Side-chain replacements in a nanobody against a halobacterial MarR-type protein

The target is a protein from Halobacteria containing a MarR-type helix-turn-helix domain, and the sequence used may be just one domain of it.

Target sequence: MSATEPDSEADSPDPNESLTELPPSSKLVYKVIEYEGSMTQEEIAAESRLCARTVRYALGKLEDAGLVTSRVHLEDARQSKYQLAD

Starting nanobody: QVQLVESGGGLVQPGGSLRLSCAASGFLVSDFMMTWVRQAPGKGPEWIADIVLRFPLFRDDSTKGRFTISRDNAKNTLYLQMTSLKPEDTALYYCTAQEYKVPDDGPGPDYRGPGTQVTVSS

The site is mostly helical. Target Pro24, Leu28, Val32, Tyr35 and Leu50 offer a largely nonpolar surface, with charged Lys27, Lys31 and Glu47 alongside. The binder meets it mainly through two of its variable loops, CDR2 and CDR3. Numbering runs sequentially along each chain and follows no antibody scheme. All structures and effects on binding described here are computed, not measured. Each mutant is made from, and compared with, the best design so far, called the working design.

The first mutant has threonine in place of Asp50 and histidine in place of Phe55, both in the binder's CDR2, and it ranks lower. Asp50 forms a salt bridge with target Lys27, while Phe55 lies against target Leu28, Lys31, Val32 and Tyr35. The mutant cannot be placed reliably on the target. Removing the charge or making the ring more polar could each be responsible.

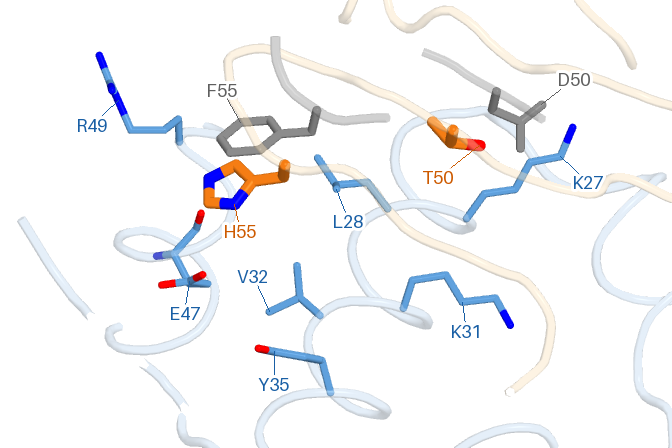
Binder Asp50 to threonine and Phe55 to histidine, with old side chains gray, new ones orange and target residues, including Lys27, Leu28 and Tyr35, blue. Here and below, any dashes link polar atoms that lie close in one sampled model; some don't hold up in repeat predictions, and the text doesn't count them.

Glutamate in place of Asp105, in the binder's CDR3, leaves the ranking about the same. Neither acid keeps a steady hold on the target, which may be why the extra length matters little. A few packing contacts elsewhere drop away, and the starting sequence remains the working design.

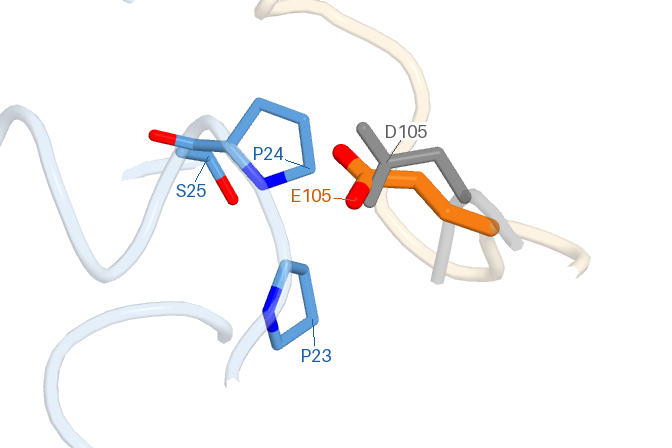
Binder Asp105 to glutamate, with target Pro23, Pro24 and Ser25.

With proline in place of Phe55 and tyrosine in place of Leu57, the nanobody is far less likely to bind, by the model. Leu57 normally rests against target Leu19, Lys27 and Lys31. No trustworthy structure emerges, but proline would remove the aromatic ring and constrain the loop, and tyrosine might crowd the space that leucine fills.

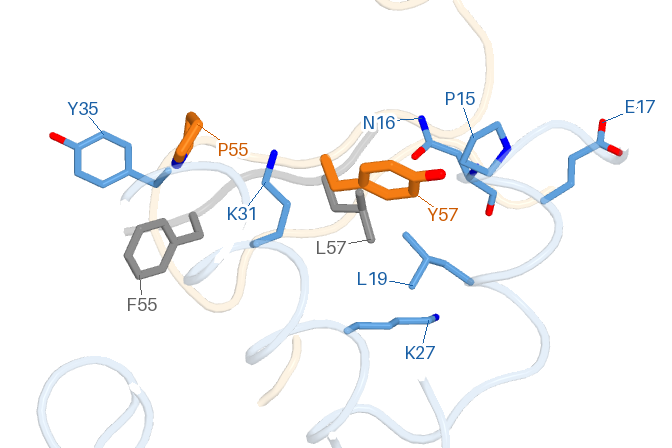
Binder Phe55 to proline and Leu57 to tyrosine, overlaid on the working design's pose, with target Leu19, Lys27, Lys31 and Tyr35.

Aspartate in place of Glu99 and arginine in place of Tyr100, in CDR3, are together expected to reduce affinity. Binder Glu99 only grazes target Pro24, whereas Tyr100 covers target Pro24, Leu28 and Leu50. A flexible, charged arginine seems a poor match for that nonpolar patch, although the mutant's position is uncertain and the two effects cannot be separated.

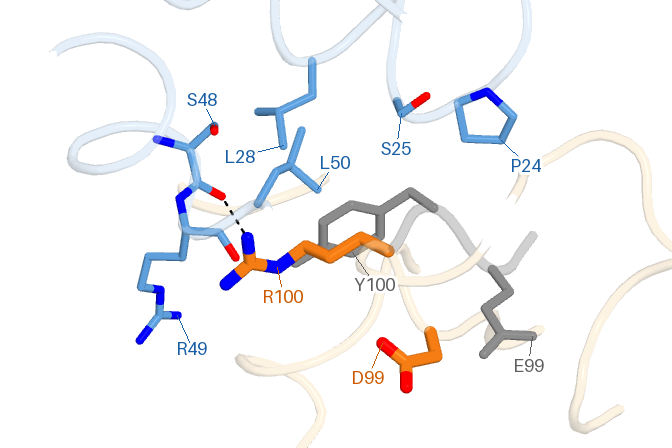
Binder Glu99 to aspartate and Tyr100 to arginine, with target Pro24, Leu28 and Leu50.

Next come arginine in place of Leu53 in CDR2 and glutamate in place of Val102 in CDR3, and this mutant ranks higher. The new arginine keeps leucine's contact with target Leu28, hydrogen-bonds to the backbone of target Ser48 and lies against target Arg49 despite their like charges. Val102 only brushes target Ser25 and Thr54, but glutamate makes a salt bridge with the target's own Arg53. Either new polar interaction could explain the gain. Both replacements enter the working design.

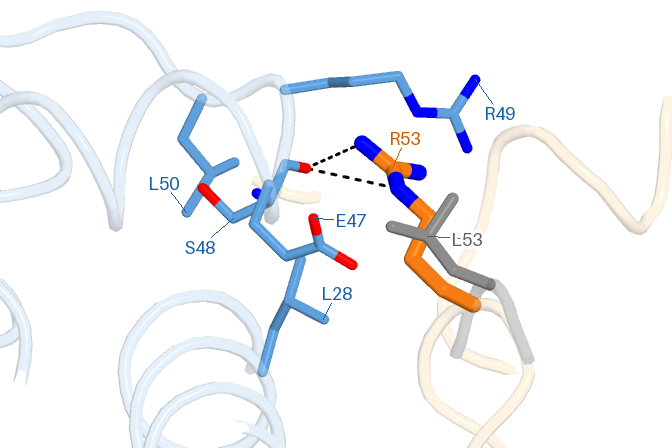
Binder Leu53 to arginine, with target Leu28, Ser48 and Arg49.

A mutant with glutamate in place of Phe58 and leucine in place of Asp105 ranks lower. Binder position 58 goes from a marginal contact with target Asn16 to a backbone hydrogen bond, the leucine skims target Pro23, and binder Glu102 gains a hydrogen bond to target Thr54. These apparent gains do not explain the decline.

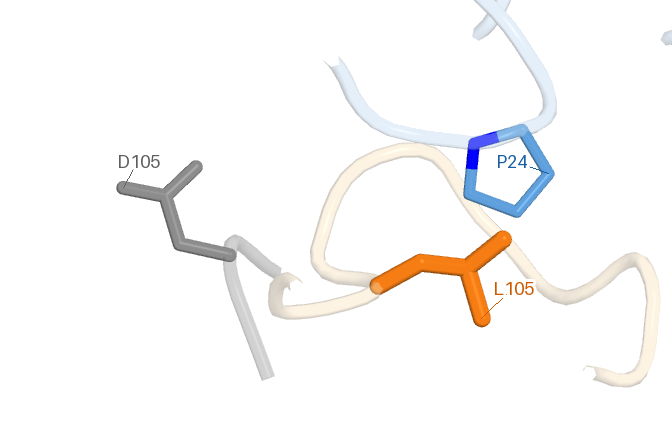
Binder Asp105 to leucine, with target Pro24 and the earlier binder overlaid on the mutant's pose.

Glycine in place of Tyr100 is expected to reduce affinity greatly. The model finds no dependable arrangement for this mutant, but a single replacement makes the responsible position clear. Glycine has no side chain to cover target Pro24, Leu28 and Leu50, and its backbone freedom may also loosen CDR3.

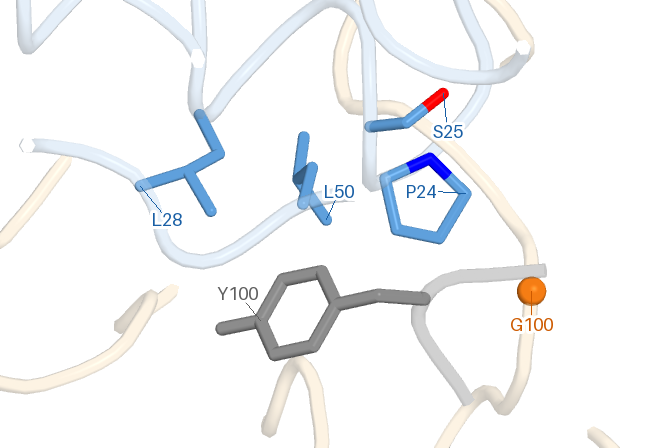
Binder Tyr100 to glycine, overlaid on the working design's pose, with target Pro24, Leu28 and Leu50.

With tryptophan in place of Val52, the binder ranks far lower. This CDR2 valine fits against target Lys27, Leu28 and Lys31. Tryptophan is hydrophobic too, but its double ring is probably too large for the space. Without a reliable structure of the mutant complex, that crowding remains an inference.

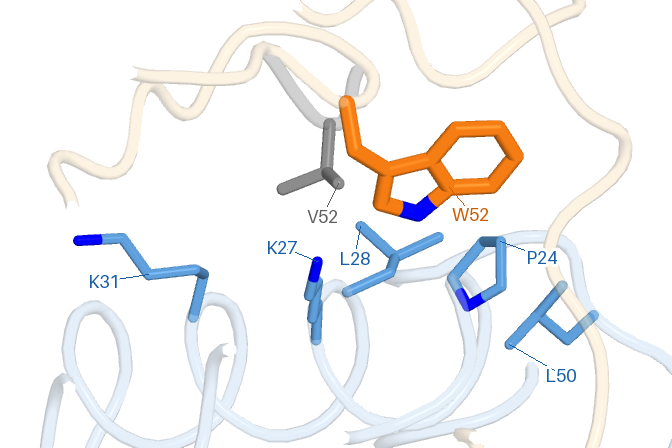
Binder Val52 to tryptophan, overlaid on the working design's pose, with target Lys27, Leu28 and Lys31.

Histidine in place of Tyr100 makes the nanobody far less likely to bind, by the model. Its contacts cannot be assigned with confidence. A ring alone is apparently not enough here: histidine is smaller and more polar than tyrosine, and presumably covers target Pro24, Leu28 and Leu50 less well.

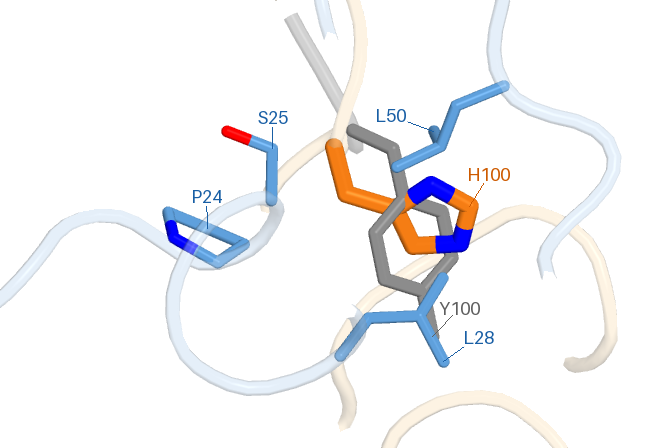
Binder Tyr100 to histidine, with target Pro24, Leu28 and Leu50.

Threonine in place of Phe58, combined with leucine in place of Pro103, ranks far lower. Binder Phe58 scarcely reaches target Asn16, while Pro103 sits against target Tyr57. Proline often packs well against aromatic rings and also stiffens a loop, so its loss is a plausible cause. The mutant has no settled position, however, and the threonine may contribute.

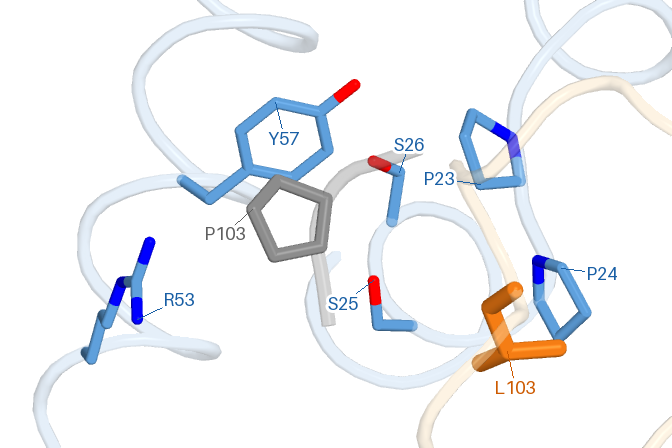
Binder Pro103 to leucine, overlaid on the working design's pose, with target Ser25, Arg53 and Tyr57.

Phenylalanine in place of Met33 in CDR1, with serine in place of the binder's Arg53, is expected to reduce affinity sharply. The phenylalanine keeps methionine's contact with target Pro24 and adds target Lys27, and binder Asp105 gains contacts with target Pro24 and Ser25. Serine, though, hardly reaches target Leu28 and gives up arginine's interactions with target Ser48 and Arg49. Binder Asp50 also stops packing against target Lys27. The short serine, the bulky ring or both may be at fault.

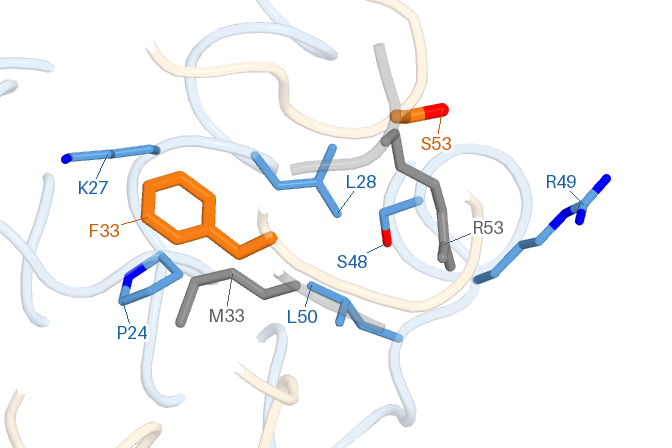
Binder Met33 to phenylalanine and Arg53 to serine, with target Pro24, Lys27, Leu28 and Ser48.

With isoleucine in place of Val52 and aspartate in place of the binder's Arg53, the nanobody is more likely to bind, by the model. Isoleucine keeps target Leu28 and trades the two target lysines for Pro24, a wholly nonpolar partner. Aspartate also packs against target Leu28. It loses the hydrogen bond to target Ser48 and the packing with target Arg49, but no longer holds a positive charge beside that arginine. Elsewhere, binder Lys101 packs against target Leu50 and gains a backbone hydrogen bond to target Thr54. Better nonpolar fit and relief of repulsion are both plausible causes, and the pair is carried forward.

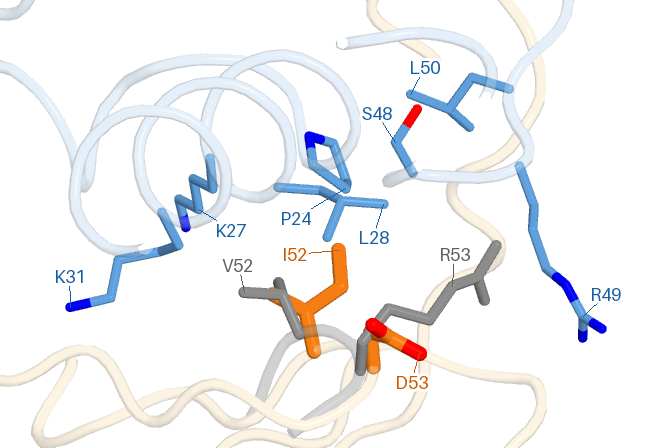
Binder Val52 to isoleucine and Arg53 to aspartate, with target Pro24, Leu28 and Arg49.

Isoleucine in place of Leu57 is expected to enhance affinity. Leucine touches target Leu19 and Lys27 in the working design, and isoleucine keeps both while also reaching target Lys31. The two residues are isomers, so the gain probably comes from shape, with the shifted branch fitting better along the nonpolar stems of the lysines. This mutant becomes the working design.

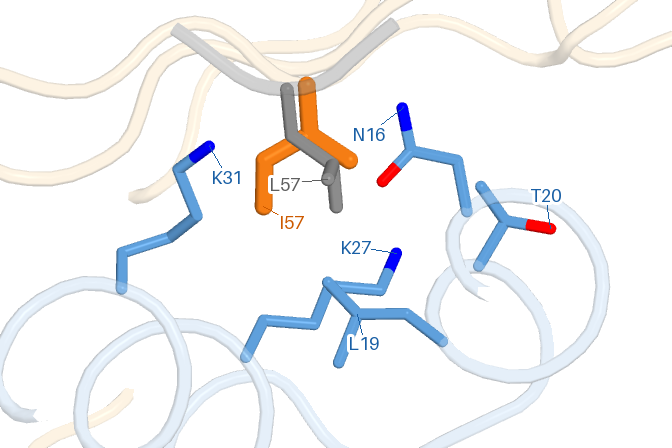
Binder Leu57 to isoleucine, with target Leu19, Lys27 and Lys31.

The mutant with leucine in place of Phe55 ranks far lower. Leucine retains target Lys31 and Val32 but misses Leu28 and Tyr35, and binder Asp53 also loses its contact with target Leu28. Hydrophobicity alone seems insufficient, as this surface appears to need the breadth of the phenyl ring.

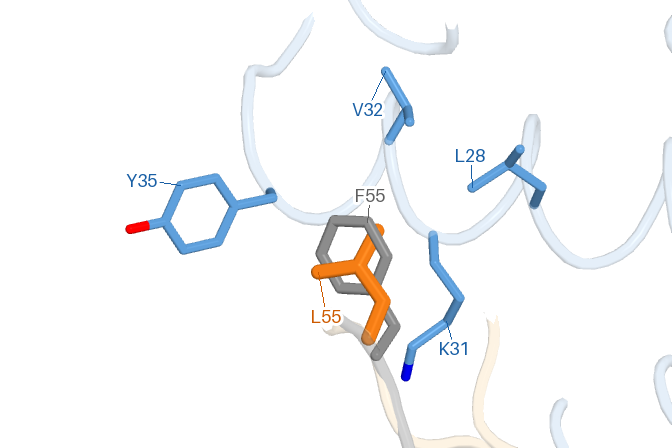
Binder Phe55 to leucine, with target Leu28, Lys31, Val32 and Tyr35.

Leucine in place of Asp53 and lysine in place of Arg59 leave the nanobody less likely to bind, by the model. Binder position 53 contacts target Leu28 either way. Arg59 lies against target Thr20 and forms a salt bridge with target Glu21, whereas lysine makes only glancing contacts with target Asn16, Glu17 and Thr20. Arginine's longer reach and broader charged group may matter, though the leucine could share the blame.

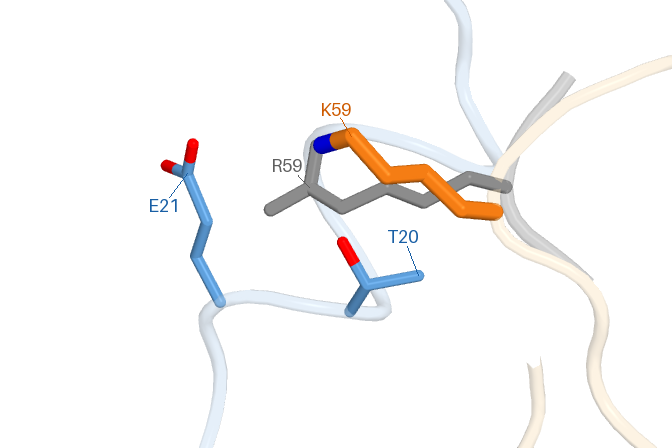
Binder Arg59 to lysine, with target Thr20 and Glu21.

With phenylalanine in place of Ile57 and tyrosine in place of Phe58, the binder ranks lower. The new phenylalanine meets the same target residues as isoleucine, while the tyrosine loses Phe58's faint contacts with target Asn16 and Thr20. Binder Ile52 picks up target Lys27, but binder Phe55 loses target Tyr35. The added bulk may shift CDR2 away from its preferred fit.

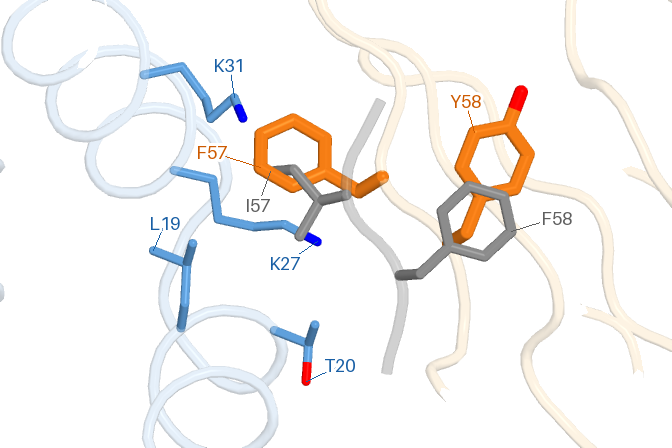
Binder Ile57 to phenylalanine and Phe58 to tyrosine, with target Leu19, Thr20, Lys27 and Lys31.

Leucine in place of Ile57, together with phenylalanine in place of Tyr100, is expected to reduce affinity. Binder position 57 loses target Lys31, and position 100 loses target Leu50. Leucine already ranks below isoleucine in the single comparison at 57, so this result does not establish how much the tyrosine hydroxyl matters.

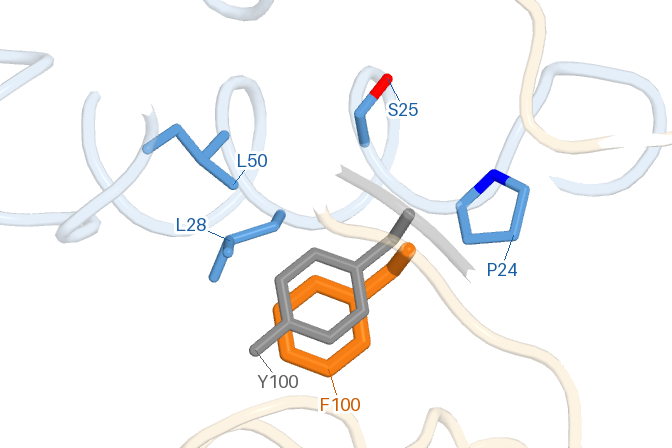
Binder Tyr100 to phenylalanine, with target Pro24, Leu28 and Leu50.

Lysine in place of Phe55 ranks far lower. The model gives no convincing placement for this mutant. Lysine would remove the ring that spans target Leu28, Val32 and Tyr35 and bring a positive charge near target Lys31, both probably unfavorable.

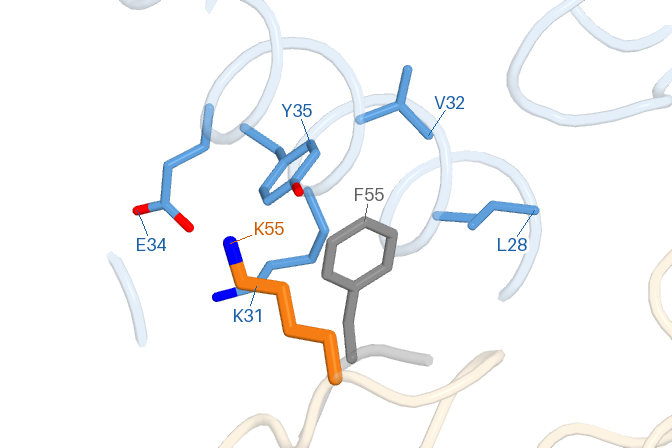
Binder Phe55 to lysine, overlaid on the working design's pose, with target Leu28, Lys31, Val32 and Tyr35.

The best design overall has isoleucine in place of Val52, aspartate in place of Leu53, isoleucine in place of Leu57 and glutamate in place of Val102. It ranks far higher than the starting nanobody, and its interface is predicted with moderate confidence.

Final nanobody: QVQLVESGGGLVQPGGSLRLSCAASGFLVSDFMMTWVRQAPGKGPEWIADIIDRFPIFRDDSTKGRFTISRDNAKNTLYLQMTSLKPEDTALYYCTAQEYKEPDDGPGPDYRGPGTQVTVSS

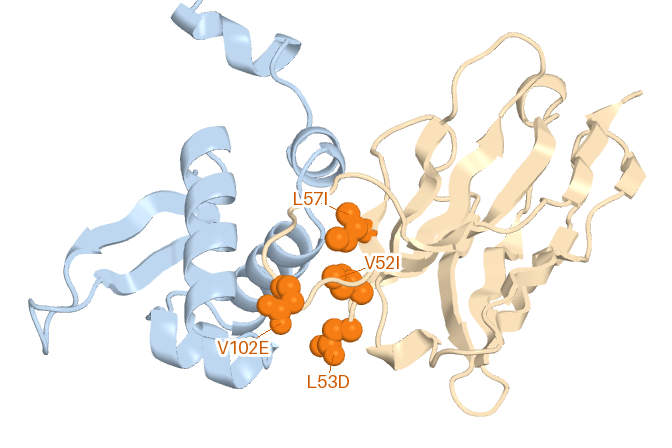
The whole final complex, with the target pale blue, the binder pale orange and side chains that differ from the start as orange spheres.

Against this target, the predictions favor two broad aromatic side chains on the binder: Phe55 across target Leu28, Lys31, Val32 and Tyr35, and Tyr100 over target Pro24, Leu28 and Leu50. Single replacements support both. Beside them, the predictions favor medium-sized, branched hydrophobic residues, with isoleucine supported on its own at binder position 57 and only together with Asp53 at position 52.

Around this core, the favored design pairs binder Asp50 with target Lys27, binder Arg54 with target Glu47 and binder Arg59 with target Glu21, and keeps binder Pro103 against target Tyr57, although none of these is tested alone. The value of binder Glu102 is also uncertain, since it arrives with another replacement and its salt bridge is not among the final contacts. By the model, the things to avoid are smaller or more polar side chains at binder positions 55 and 100, a bulky ring at 52 and possibly at 57, and perhaps a positive charge next to target Arg49.